Designing an antibody against a Paracholeplasma chorismate mutase

A tyrosine sits next to last in the chain of this chorismate mutase from Paracholeplasma. It closes a helix, with a histidine and acidic residues for neighbors, so a large aromatic ring lies amid negative charge. Our binder is an antibody Fv, a pair of heavy and light variable domains. Every structure and every change in binding here is calculated, not measured.

Target sequence: MNKLEQARIIIDDVDQQIAELFKKRMHAVMDVLSHKIENHLPVLDSIREAQMIEKNLSRFNDDSLKAYYESFLKSILDISKAYQEDHYE

Starting design: VH: QVQLQESGPGLVKPSETLSVTCTVSGGSISDGHRSLGWIRQPPGKGLEWIGSIYFGGIIVYNPSLKSRVTISVDTSKNQFSLKLSSVTAADTAVYYCARSTHTRKYINGGLRSTKQYHWGQGTLVTVSS VL: DIQMTQSPSTLSASVGDSVTITCRASQSVYDYLAWYQQKPGKAPKLLIYKASTLYSGVPSRFSGSGSGTEFTLTISSLQPDDFATYYCQQSYPGLKTFGQGTKLEIK

Modelled complex:
């Protein structure tokens, strides 16, 4: 098996794990939305979002990937906000 | 096409319970990306939101009505209902149901948002002796 | 509790005019603001949602702007069909509040 085929096997396995974690994360996001609706809290929380990004970046030990990882975190937050907004109007 | 139809009693006596049912056709009330709501309008006056059903069965009521209002769902009949207890003449109004859906799809290389919003025709409920 | 105040309560105008209706929230509703049109004996119709997004099938002479606490509905080049009552409605954070309405009358 060549190096390309080996890499694709790893990526496919990782993609399956990402899918399960994504579902788990989005379920938790809906629990957060339930709390926000019940307590009349905004969907946007720029302070918490900045704290989440800072926390994850501070523990991410790969300088060459750090900027890419930050972009990934921002995309997850955008997806989470969109999902919440679609569920309460 | 989604359509909503209110069905109500027309006349209710003071101190009794007002009950209105909304039947939805052309769409499911069980889909997760929607809200269902009740709004009323006294004759010649403005609109007042009564309450809404959000995802997962979360119900939020107008605080001014919360002690007297119950909203419920019957998914087997594709219906949702309003009950308002201890009515007075001030509860005379046209009662509307509404359904909102908000869907995102990846189309033409971008994430697109589609909103559908439907009101029923309204039903007048009069509170009188 | 979020209060929504519309101004003016009544507005007189002629066909071809441009008019502006204002809606003010007692606290920030971000961009979760909708505009409705209602004619006598009819259910309200959605015109604009998320402050500035035109609902499907609504003529482009309707436009909305604003965010936070201050919002406007502008109707350019009024048509006879536009004489109606207009309501703003906030839908953030889960509670919904209508403004008191603005009646747009023919001059």
């Amino acid at each position: 098996m060549n190096k390309l085929e080996q890499a694709r096997i790893i990526i496919d396995d990782v993609d399956q794990q990402i899918a399960e974690l994504f579902k788990k994360r989005m379920h938790a996001v809906m629990d957060v939305l339930s709390h926000k609706i019940e307590n009349h809290l905004p969907v946007l929380d720029s302070i918490r979002e900045a704290q989440m990004i800072e926390k994850n970046l501070s523990r991410f030990n790969d300088d060459s990937l750090k900027a890419y990882y930050e972009s990934f975190l921002k995309s997850i937050l955008d997806i989470s906000k969109a999902y919440q907004e679609d569920h309460y109007e | 096409q989604v359509q909503l139809q209110e069905s109500g009693p027309g006349l209710v006596k003071p101190s009794e319970t007002l009950s209105v049912t909304c039947t939805v056709s052309g769409g499911s009330i069980s889909d997760g990306h929607r809200s269902l709501g009740w709004i009323r309008q006294p004759p010649g006056k403005g609109l007042e939101w009564i309450g809404s059903i959000y995802f997962g069965g979360i119900i939020v009521y107008n605080p001014s009505l919360k002690s007297r209002v119950t909203i419920s769902v019957d998914t087997s009949k594709n219906q949702f209902s309003l009950k308002l207890s201890s009515v007075t003449a001030a509860d005379t109004a046209v009662y509307y149901c509404a359904r909102s859906t908000h869907t995102r799809k990846y189309i033409n290389g971008g994430l697109r948002s589609t909103k559908q919003y439907h009101w029923g025709q309204g039903t007048l409920v009069t509170v009188s002796s | 509790d979020i209060q929504m105040t519309q101004s003016p309560s009544t507005l007189s105008a002629s066909v071809g005019d441009s008019v502006t209706i204002t809606c003010r929230a007692s606290q920030s509703v971000y961009d979760y603001l909708a505009w409705y049109q209602q004619k006598p004996g009819k259910a309200p119709k959605l015109l604009i949602y998320k402050a500035s997004t035109l609902y499907s099938g609504v003529p482009s002479r309707f436009s909305g702007s604003g965010s936070g606490t201050e919002f406007t509905l502008t109707i350019s080049s009024l048509q006879p069909d536009d004489f109606a009552t207009y309501y703003c409605q906030q839908s953030y954070p889960g509670l919904k509040t209508f403004g008191q309405g603005t009646k747009l009358e023919i001059k």

Binder residues carry the prefix H: for the heavy chain or L: for the light chain, and target residues carry none. Numbering is sequential along each chain and follows no antibody scheme. Each variant is built on the working design, the best so far, and compared with it. At the outset, the model cannot place the antibody on the target reliably.

We begin with H:F55I in CDR-H2, exchanging an aromatic ring, whose contacts are unknown, for a branched aliphatic group. Following this substitution, predicted binding is essentially unaltered, and the starting design stays. The isoleucine is modelled against M30, L33, Y83 and H87. This largely nonpolar patch is a reasonable home for either side chain, which may explain the tie.

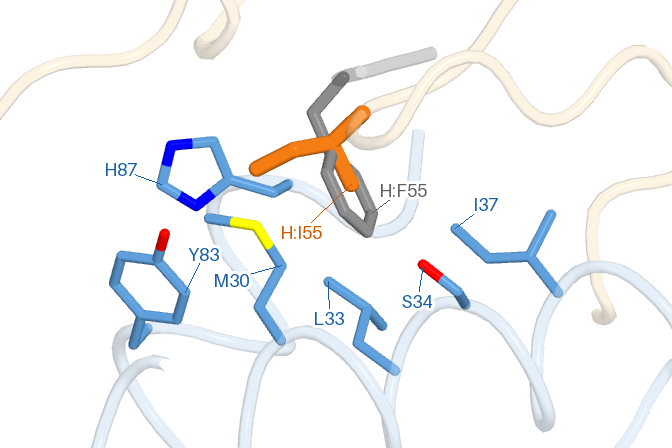
H:F55I with M30, L33, Y83 and H87, showing the old side chain in gray, the new one in orange and target residues in blue. In every panel, a dashed line is a polar contact in that particular model; only those that persist from model to model count as bonds in the text.

The next variant combines H:R34S in CDR-H1, H:F55M in CDR-H2, and H:R104W and H:Y117N in CDR-H3. None of the old residues has a known partner. Benchmarked against the working design, it ranks lower for predicted binding and is dropped. Its placement is uncertain too, so contacts offer no explanation, and no single substitution can be blamed.

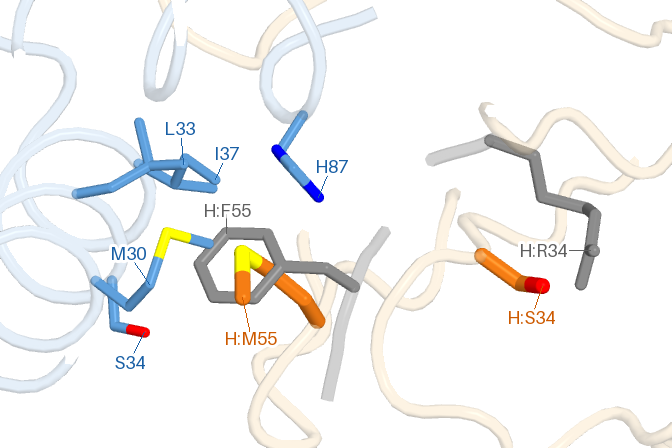
H:F55M and H:R34S, with M30, L33, S34, I37 and H87.

H:R104K changes that CDR-H3 arginine alone, its contacts still undefined. Versus the working design, this variant is predicted to be the weaker binder, and it is set aside. Lysine keeps the positive charge but lacks arginine's flat, multiply hydrogen-bonding head. Without a dependable structure, we cannot say whether that difference is responsible.

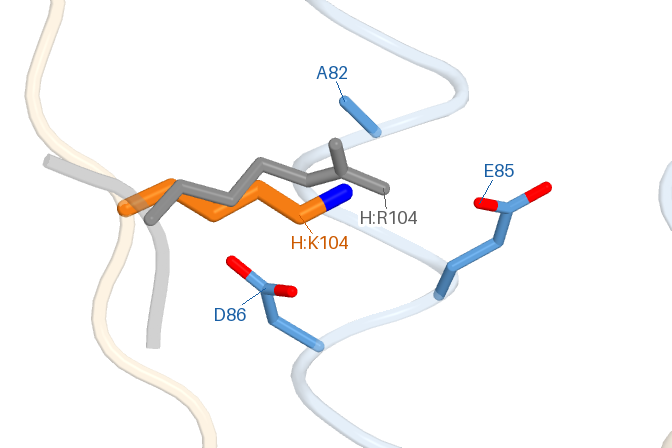
H:R104K, with A82, E85 and D86.

H:S35I replaces a small polar residue of CDR-H1, also without established contacts, with a larger hydrophobic one. Following this substitution, computed binding is enhanced, and the variant becomes the working design. The complex now has a credible arrangement, with the isoleucine resting against H87 and Y88. Ring faces make good partners for an aliphatic side chain, and covering them probably helps fix the antibody in place.

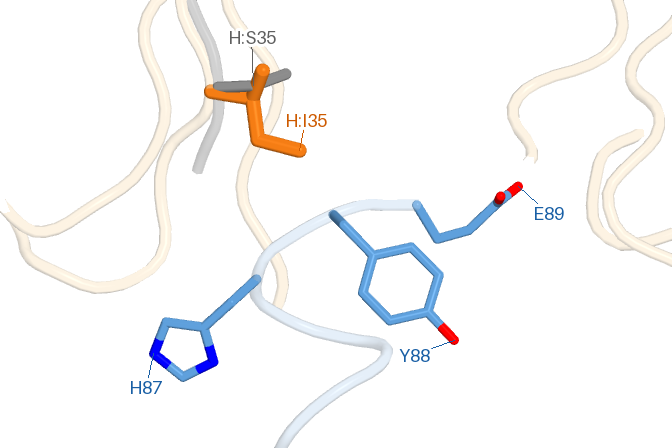
H:S35I, with H87, Y88 and E89.

Now consider H:I35N together with H:Y54D and H:I58V in CDR-H2. H:I35 lies on H87 and Y88, H:Y54 on I37 and Y88, and H:I58 on S34 and E38. Benchmarked against the working design, this variant ranks far lower for predicted binding and is discarded. The model can no longer settle on a placement. Making both partners of Y88 smaller and more polar plausibly undoes the packing around it, though the individual effects cannot be separated.

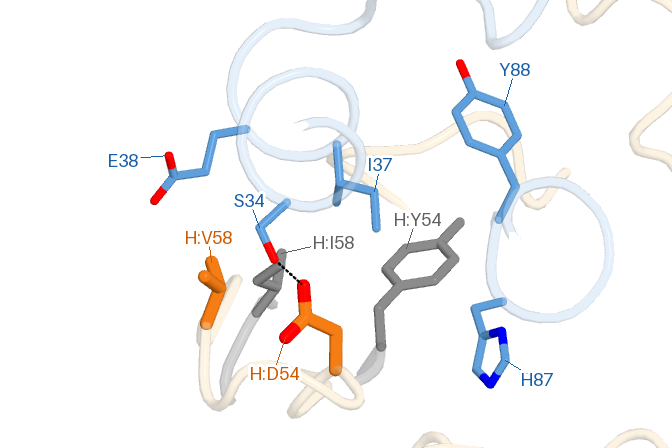
H:I58V and H:Y54D, with S34, I37, E38, H87 and Y88.

L:Y30D puts an acid in CDR-L1, where the tyrosine leans on L44 in a target loop. Versus the working design, the variant is expected to be about as good a binder, so the tyrosine stays. The aspartate finds no lasting partner. L:Y32 also loses its packing with E85, and L:Y92 its hydrogen bond to the V43 backbone. These contacts apparently contribute little.

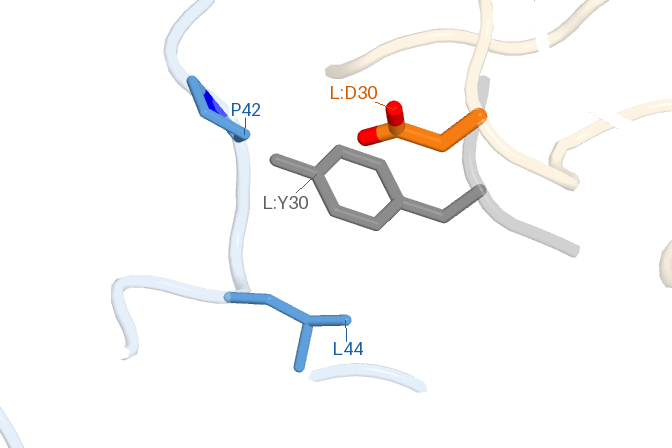
L:Y30D, with P42 and L44.

H:G56R adds a long, basic side chain in CDR-H2, where the glycine makes no persistent contact. Following this substitution, modelled binding is enhanced, and the arginine is carried forward. It lies along M30, forms a salt bridge with D31 and hydrogen bonds to S34, while H:H33 slips off H87. Arginine seems well matched to this helix: its hydrocarbon stem can cover the methionine while its charged tip reaches the polar residues nearby.

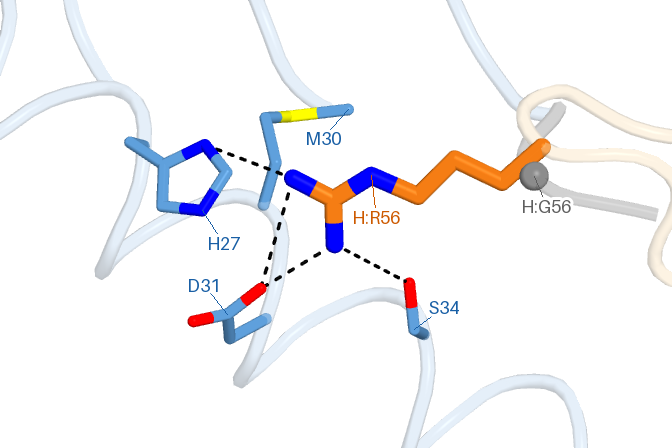
H:G56R, with H27, M30, D31 and S34.

H:S113R makes a similar change in CDR-H3, at a serine with no regular target partner. Benchmarked against the working design, it ranks about equally for predicted binding and is not adopted. The arginine forms salt bridges with D86 and E89 and a hydrogen bond to the E89 backbone. L:Y92 gains contact with L44, but the H:G32 backbone loses its hydrogen bond to H87. A new salt bridge need not bring a net gain, perhaps because charged groups must give up water to pair.

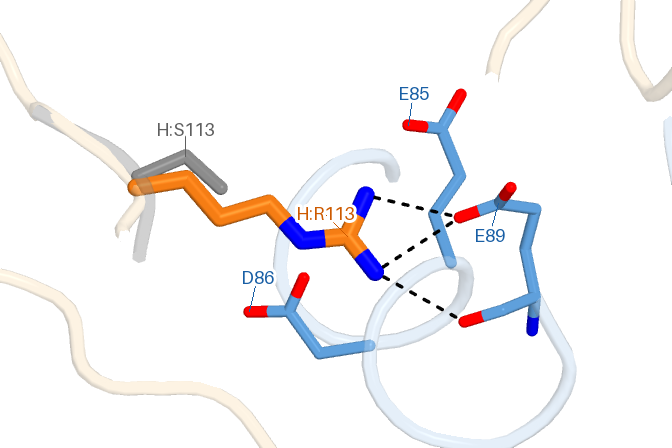
H:S113R, with E85, D86 and E89.

Next come H:Y54M, L:Y49D and L:Y92F together. H:Y54 contacts I37 and Y88, and the framework residue L:Y49 only grazes E89. L:Y92, in CDR-L3, rests on P42 and hydrogen bonds to the V43 backbone. Versus the working design, this variant is predicted to be the weaker binder, and it is dropped. Methionine keeps the same partners, phenylalanine keeps P42 but cannot make the hydrogen bond, and the link from H:G32 to H87 goes. The aspartate sits close to E89, making charge repulsion a likely contributor, though it is not tested alone.

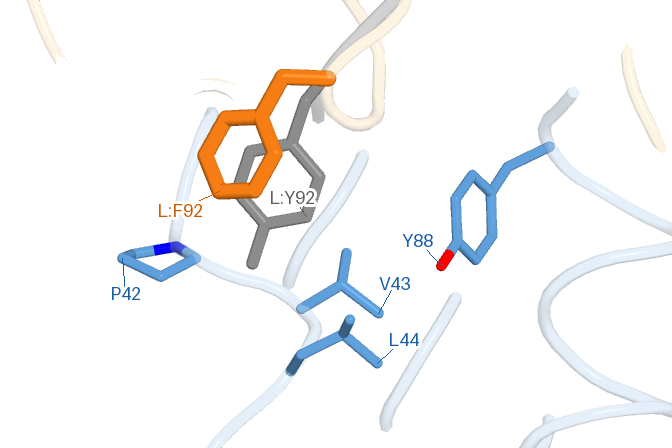
L:Y92F, with P42, V43, L44 and Y88.

Another variant joins H:Y54R, H:R56S, H:S100N and L:P93Y. H:Y54 touches I37 and Y88, H:R56 engages M30, D31 and S34, H:S100 in CDR-H3 brushes E89, and L:P93 in CDR-L3 nestles against H40, L41 and P42. Following these substitutions, predicted binding is greatly reduced, and the working design stands. No reliable placement remains. Losing the useful H:R56 probably costs something, but a charge beside I37 or a bulky ring at the target loop could also contribute.

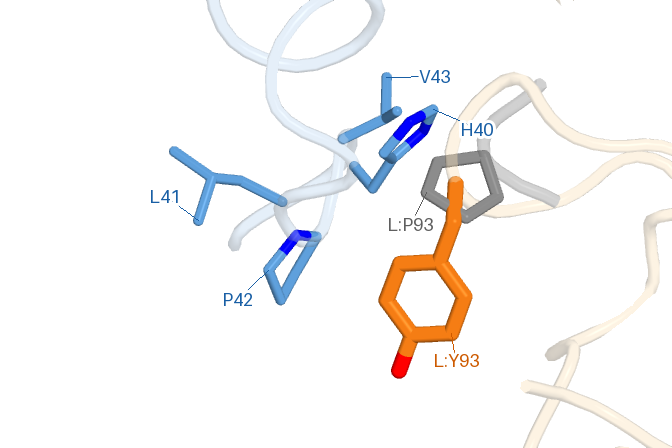
L:P93Y, with H40, L41, P42 and V43.

We now combine H:H102Y, H:R104T and H:S113R in CDR-H3 with L:K96R in CDR-L3. H:H102 touches and hydrogen bonds to D86, while H:R104 lies against A82 and D86 and forms a salt bridge with the latter. H:S113 and L:K96 have no stable contacts. Benchmarked against the working design, this variant ranks higher for predicted binding, and all four substitutions are kept.

H:Y102 spans D86 and E89, hydrogen bonding to E89, and H:T104 hydrogen bonds to D86. H:R113 pairs with E85 and D86, and L:R96 hydrogen bonds to the Y88 backbone. H:K115 gains a salt bridge with E89, while H:G32 lets go of H87. Since H:S113R alone made no clear difference, the gain presumably needs one or more of its companions. Perhaps the smaller threonine lets this arginine take over the acidic patch.

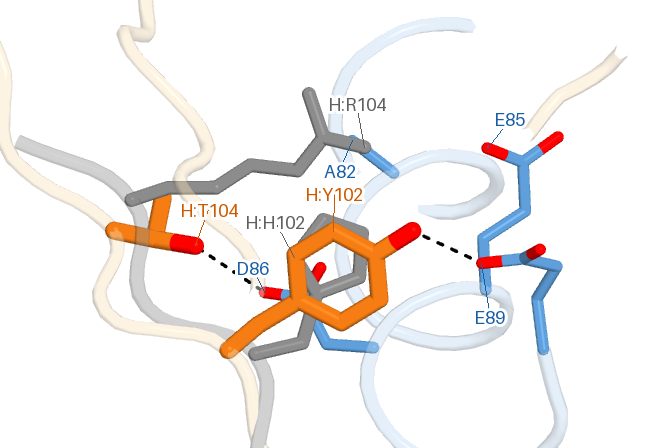
H:H102Y and H:R104T, with A82, E85, D86 and E89.

The following variant carries H:H33S in CDR-H1 with L:Y92G and L:G94S in CDR-L3. H:H33 only skims Y83, D86 and H87, and L:G94 skims I37. L:Y92 covers P42 and L44 and hydrogen bonds to the backbone of V43 and L44. Versus the working design, this is predicted to be the stronger binder, and it takes over.

H:S33 settles against H87, and H:G32 regains its bond there. L:S94 touches I37 and hydrogen bonds to the I37 backbone and to H40, while the backbones of L:G92 and L:S94 both bond to Y88. L:Y30 picks up P42, although L:Y32 leaves Y88 and H:Y102 no longer packs against E89. Small residues may allow a closer approach and better hydrogen bonding, but the credit belongs to the set.

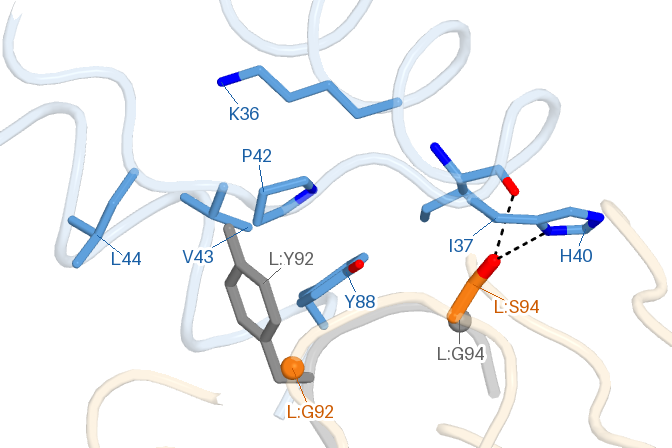
L:Y92G and L:G94S, with I37, H40, P42, V43, L44 and Y88.

Staying in CDR-L3, we take L:G92Y, L:P93I and L:L95I. The glycine's backbone hydrogen bonds to Y88, and the proline and leucine both touch H40. Following these substitutions, computed binding is enhanced, and all are carried forward. The restored tyrosine trades the Y88 bond for contact with P42, which L:Y30 gives up, and both isoleucines lie against H40. L:D31 is also no longer close to the like charge of E85. Reduced repulsion or a better loop shape may help, but the contacts do not clearly account for the gain.

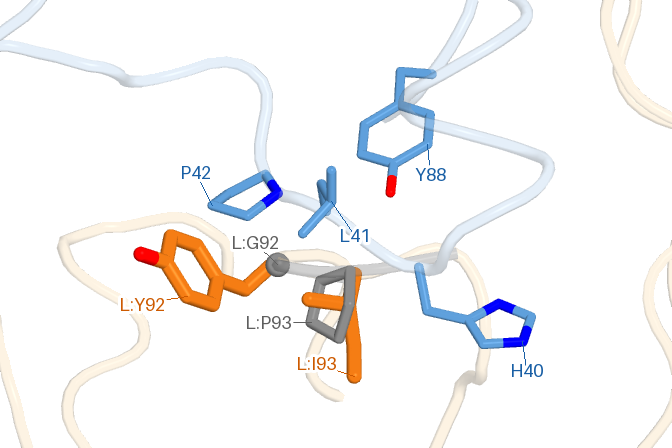
L:P93I and L:G92Y, with H40, L41, P42 and Y88.

Now H:I35N is paired with the reversions H:Y102H and H:T104R. H:I35 sits on H87 and Y88, H:Y102 touches D86 and hydrogen bonds to E89, and H:T104 hydrogen bonds to D86. Benchmarked against the working design, this variant ranks lower for predicted binding and is not kept.

The asparagine hydrogen bonds to the backbone of H87 and E89. The histidine touches D86 and E89 and bonds to the D86 backbone, and the arginine forms a salt bridge with D86. H:S100 and L:S91 gain hydrogen bonds to E89, while H:K115 loses one and H:R113 loses its salt bridge with E85. The likely lesson is that polar bonds do not replace nonpolar cover on H87 and Y88. That fits every variant at H:35, although the reversions may share the cost.

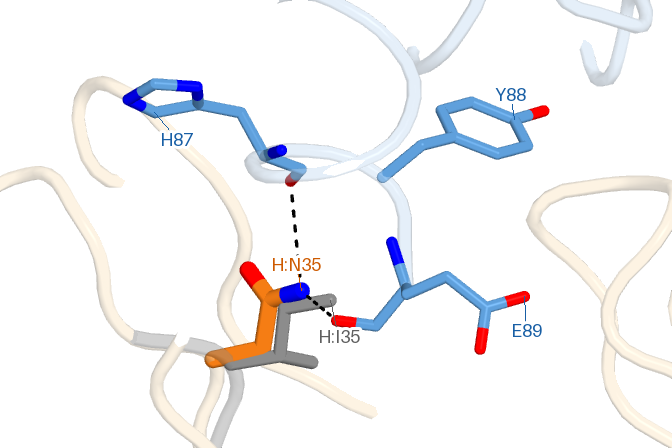
H:I35N, with H87, Y88 and E89.

H:K105E reverses a charge in CDR-H3, at a lysine with no consistent target contact. Versus the working design, it is expected to be about as good a binder, and the lysine stays. The glutamate finds no partner either, suggesting that charge matters little this far from the target.

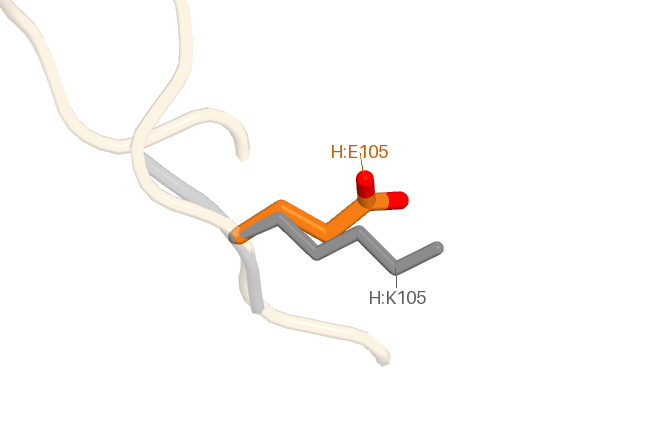
H:K105E, with no target residue near enough to be drawn.

The best design overall is therefore the one produced by L:G92Y, L:P93I and L:L95I. Relative to the start, it carries H:H33S, H:S35I, H:G56R, H:H102Y, H:R104T, H:S113R, L:P93I, L:G94S, L:L95I and L:K96R. Its predicted binding is far better, and its interface is modelled with confidence.

Final design: VH: QVQLQESGPGLVKPSETLSVTCTVSGGSISDGSRILGWIRQPPGKGLEWIGSIYFRGIIVYNPSLKSRVTISVDTSKNQFSLKLSSVTAADTAVYYCARSTYTTKYINGGLRRTKQYHWGQGTLVTVSS VL: DIQMTQSPSTLSASVGDSVTITCRASQSVYDYLAWYQQKPGKAPKLLIYKASTLYSGVPSRFSGSGSGTEFTLTISSLQPDDFATYYCQQSYISIRTFGQGTKLEIK

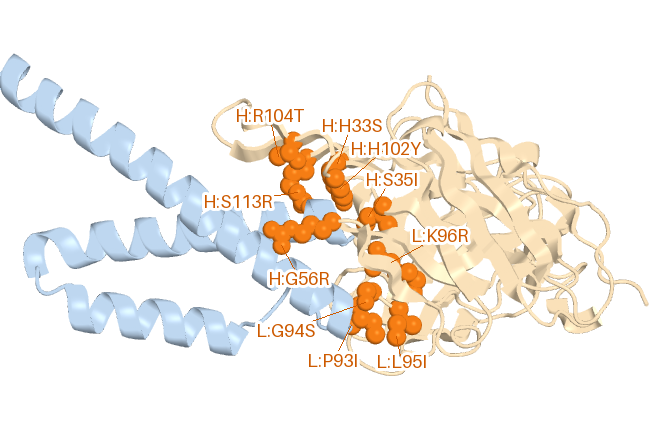
The whole final complex, with the target in pale blue, the binder in pale orange and side chains that differ from the start as orange spheres.

What does this target want? The predictions most clearly favor an aliphatic side chain at H:35, covering H87 and Y88, and an arginine at H:56, reaching M30, D31 and S34. Each improves predicted binding on its own. Around them, they favor keeping hydrophobic or aromatic residues at H:54 and H:58 against I37, and at H:55 against M30, L33, Y83 and H87.

The remaining preferences rest on combined substitutions and the final model. At the acidic E85, D86 and E89, the predictions favor hydroxyl groups at H:102, H:104 and L:32, supported by basic residues at H:113, H:115 and L:50. They favor serines at H:33 and L:94, isoleucines at L:93 and L:95 beside H40, and an arginine at L:96 reaching the Y88 backbone. Tyrosine at L:92 fits against P42, but appears not to be essential.

The predictions disfavor combinations that make H:35 or H:54 more polar, remove H:R56, or put an acid close to E89. They give no reward for H:R113 alone, and they are largely indifferent to the substitutions tried at L:30 and H:105.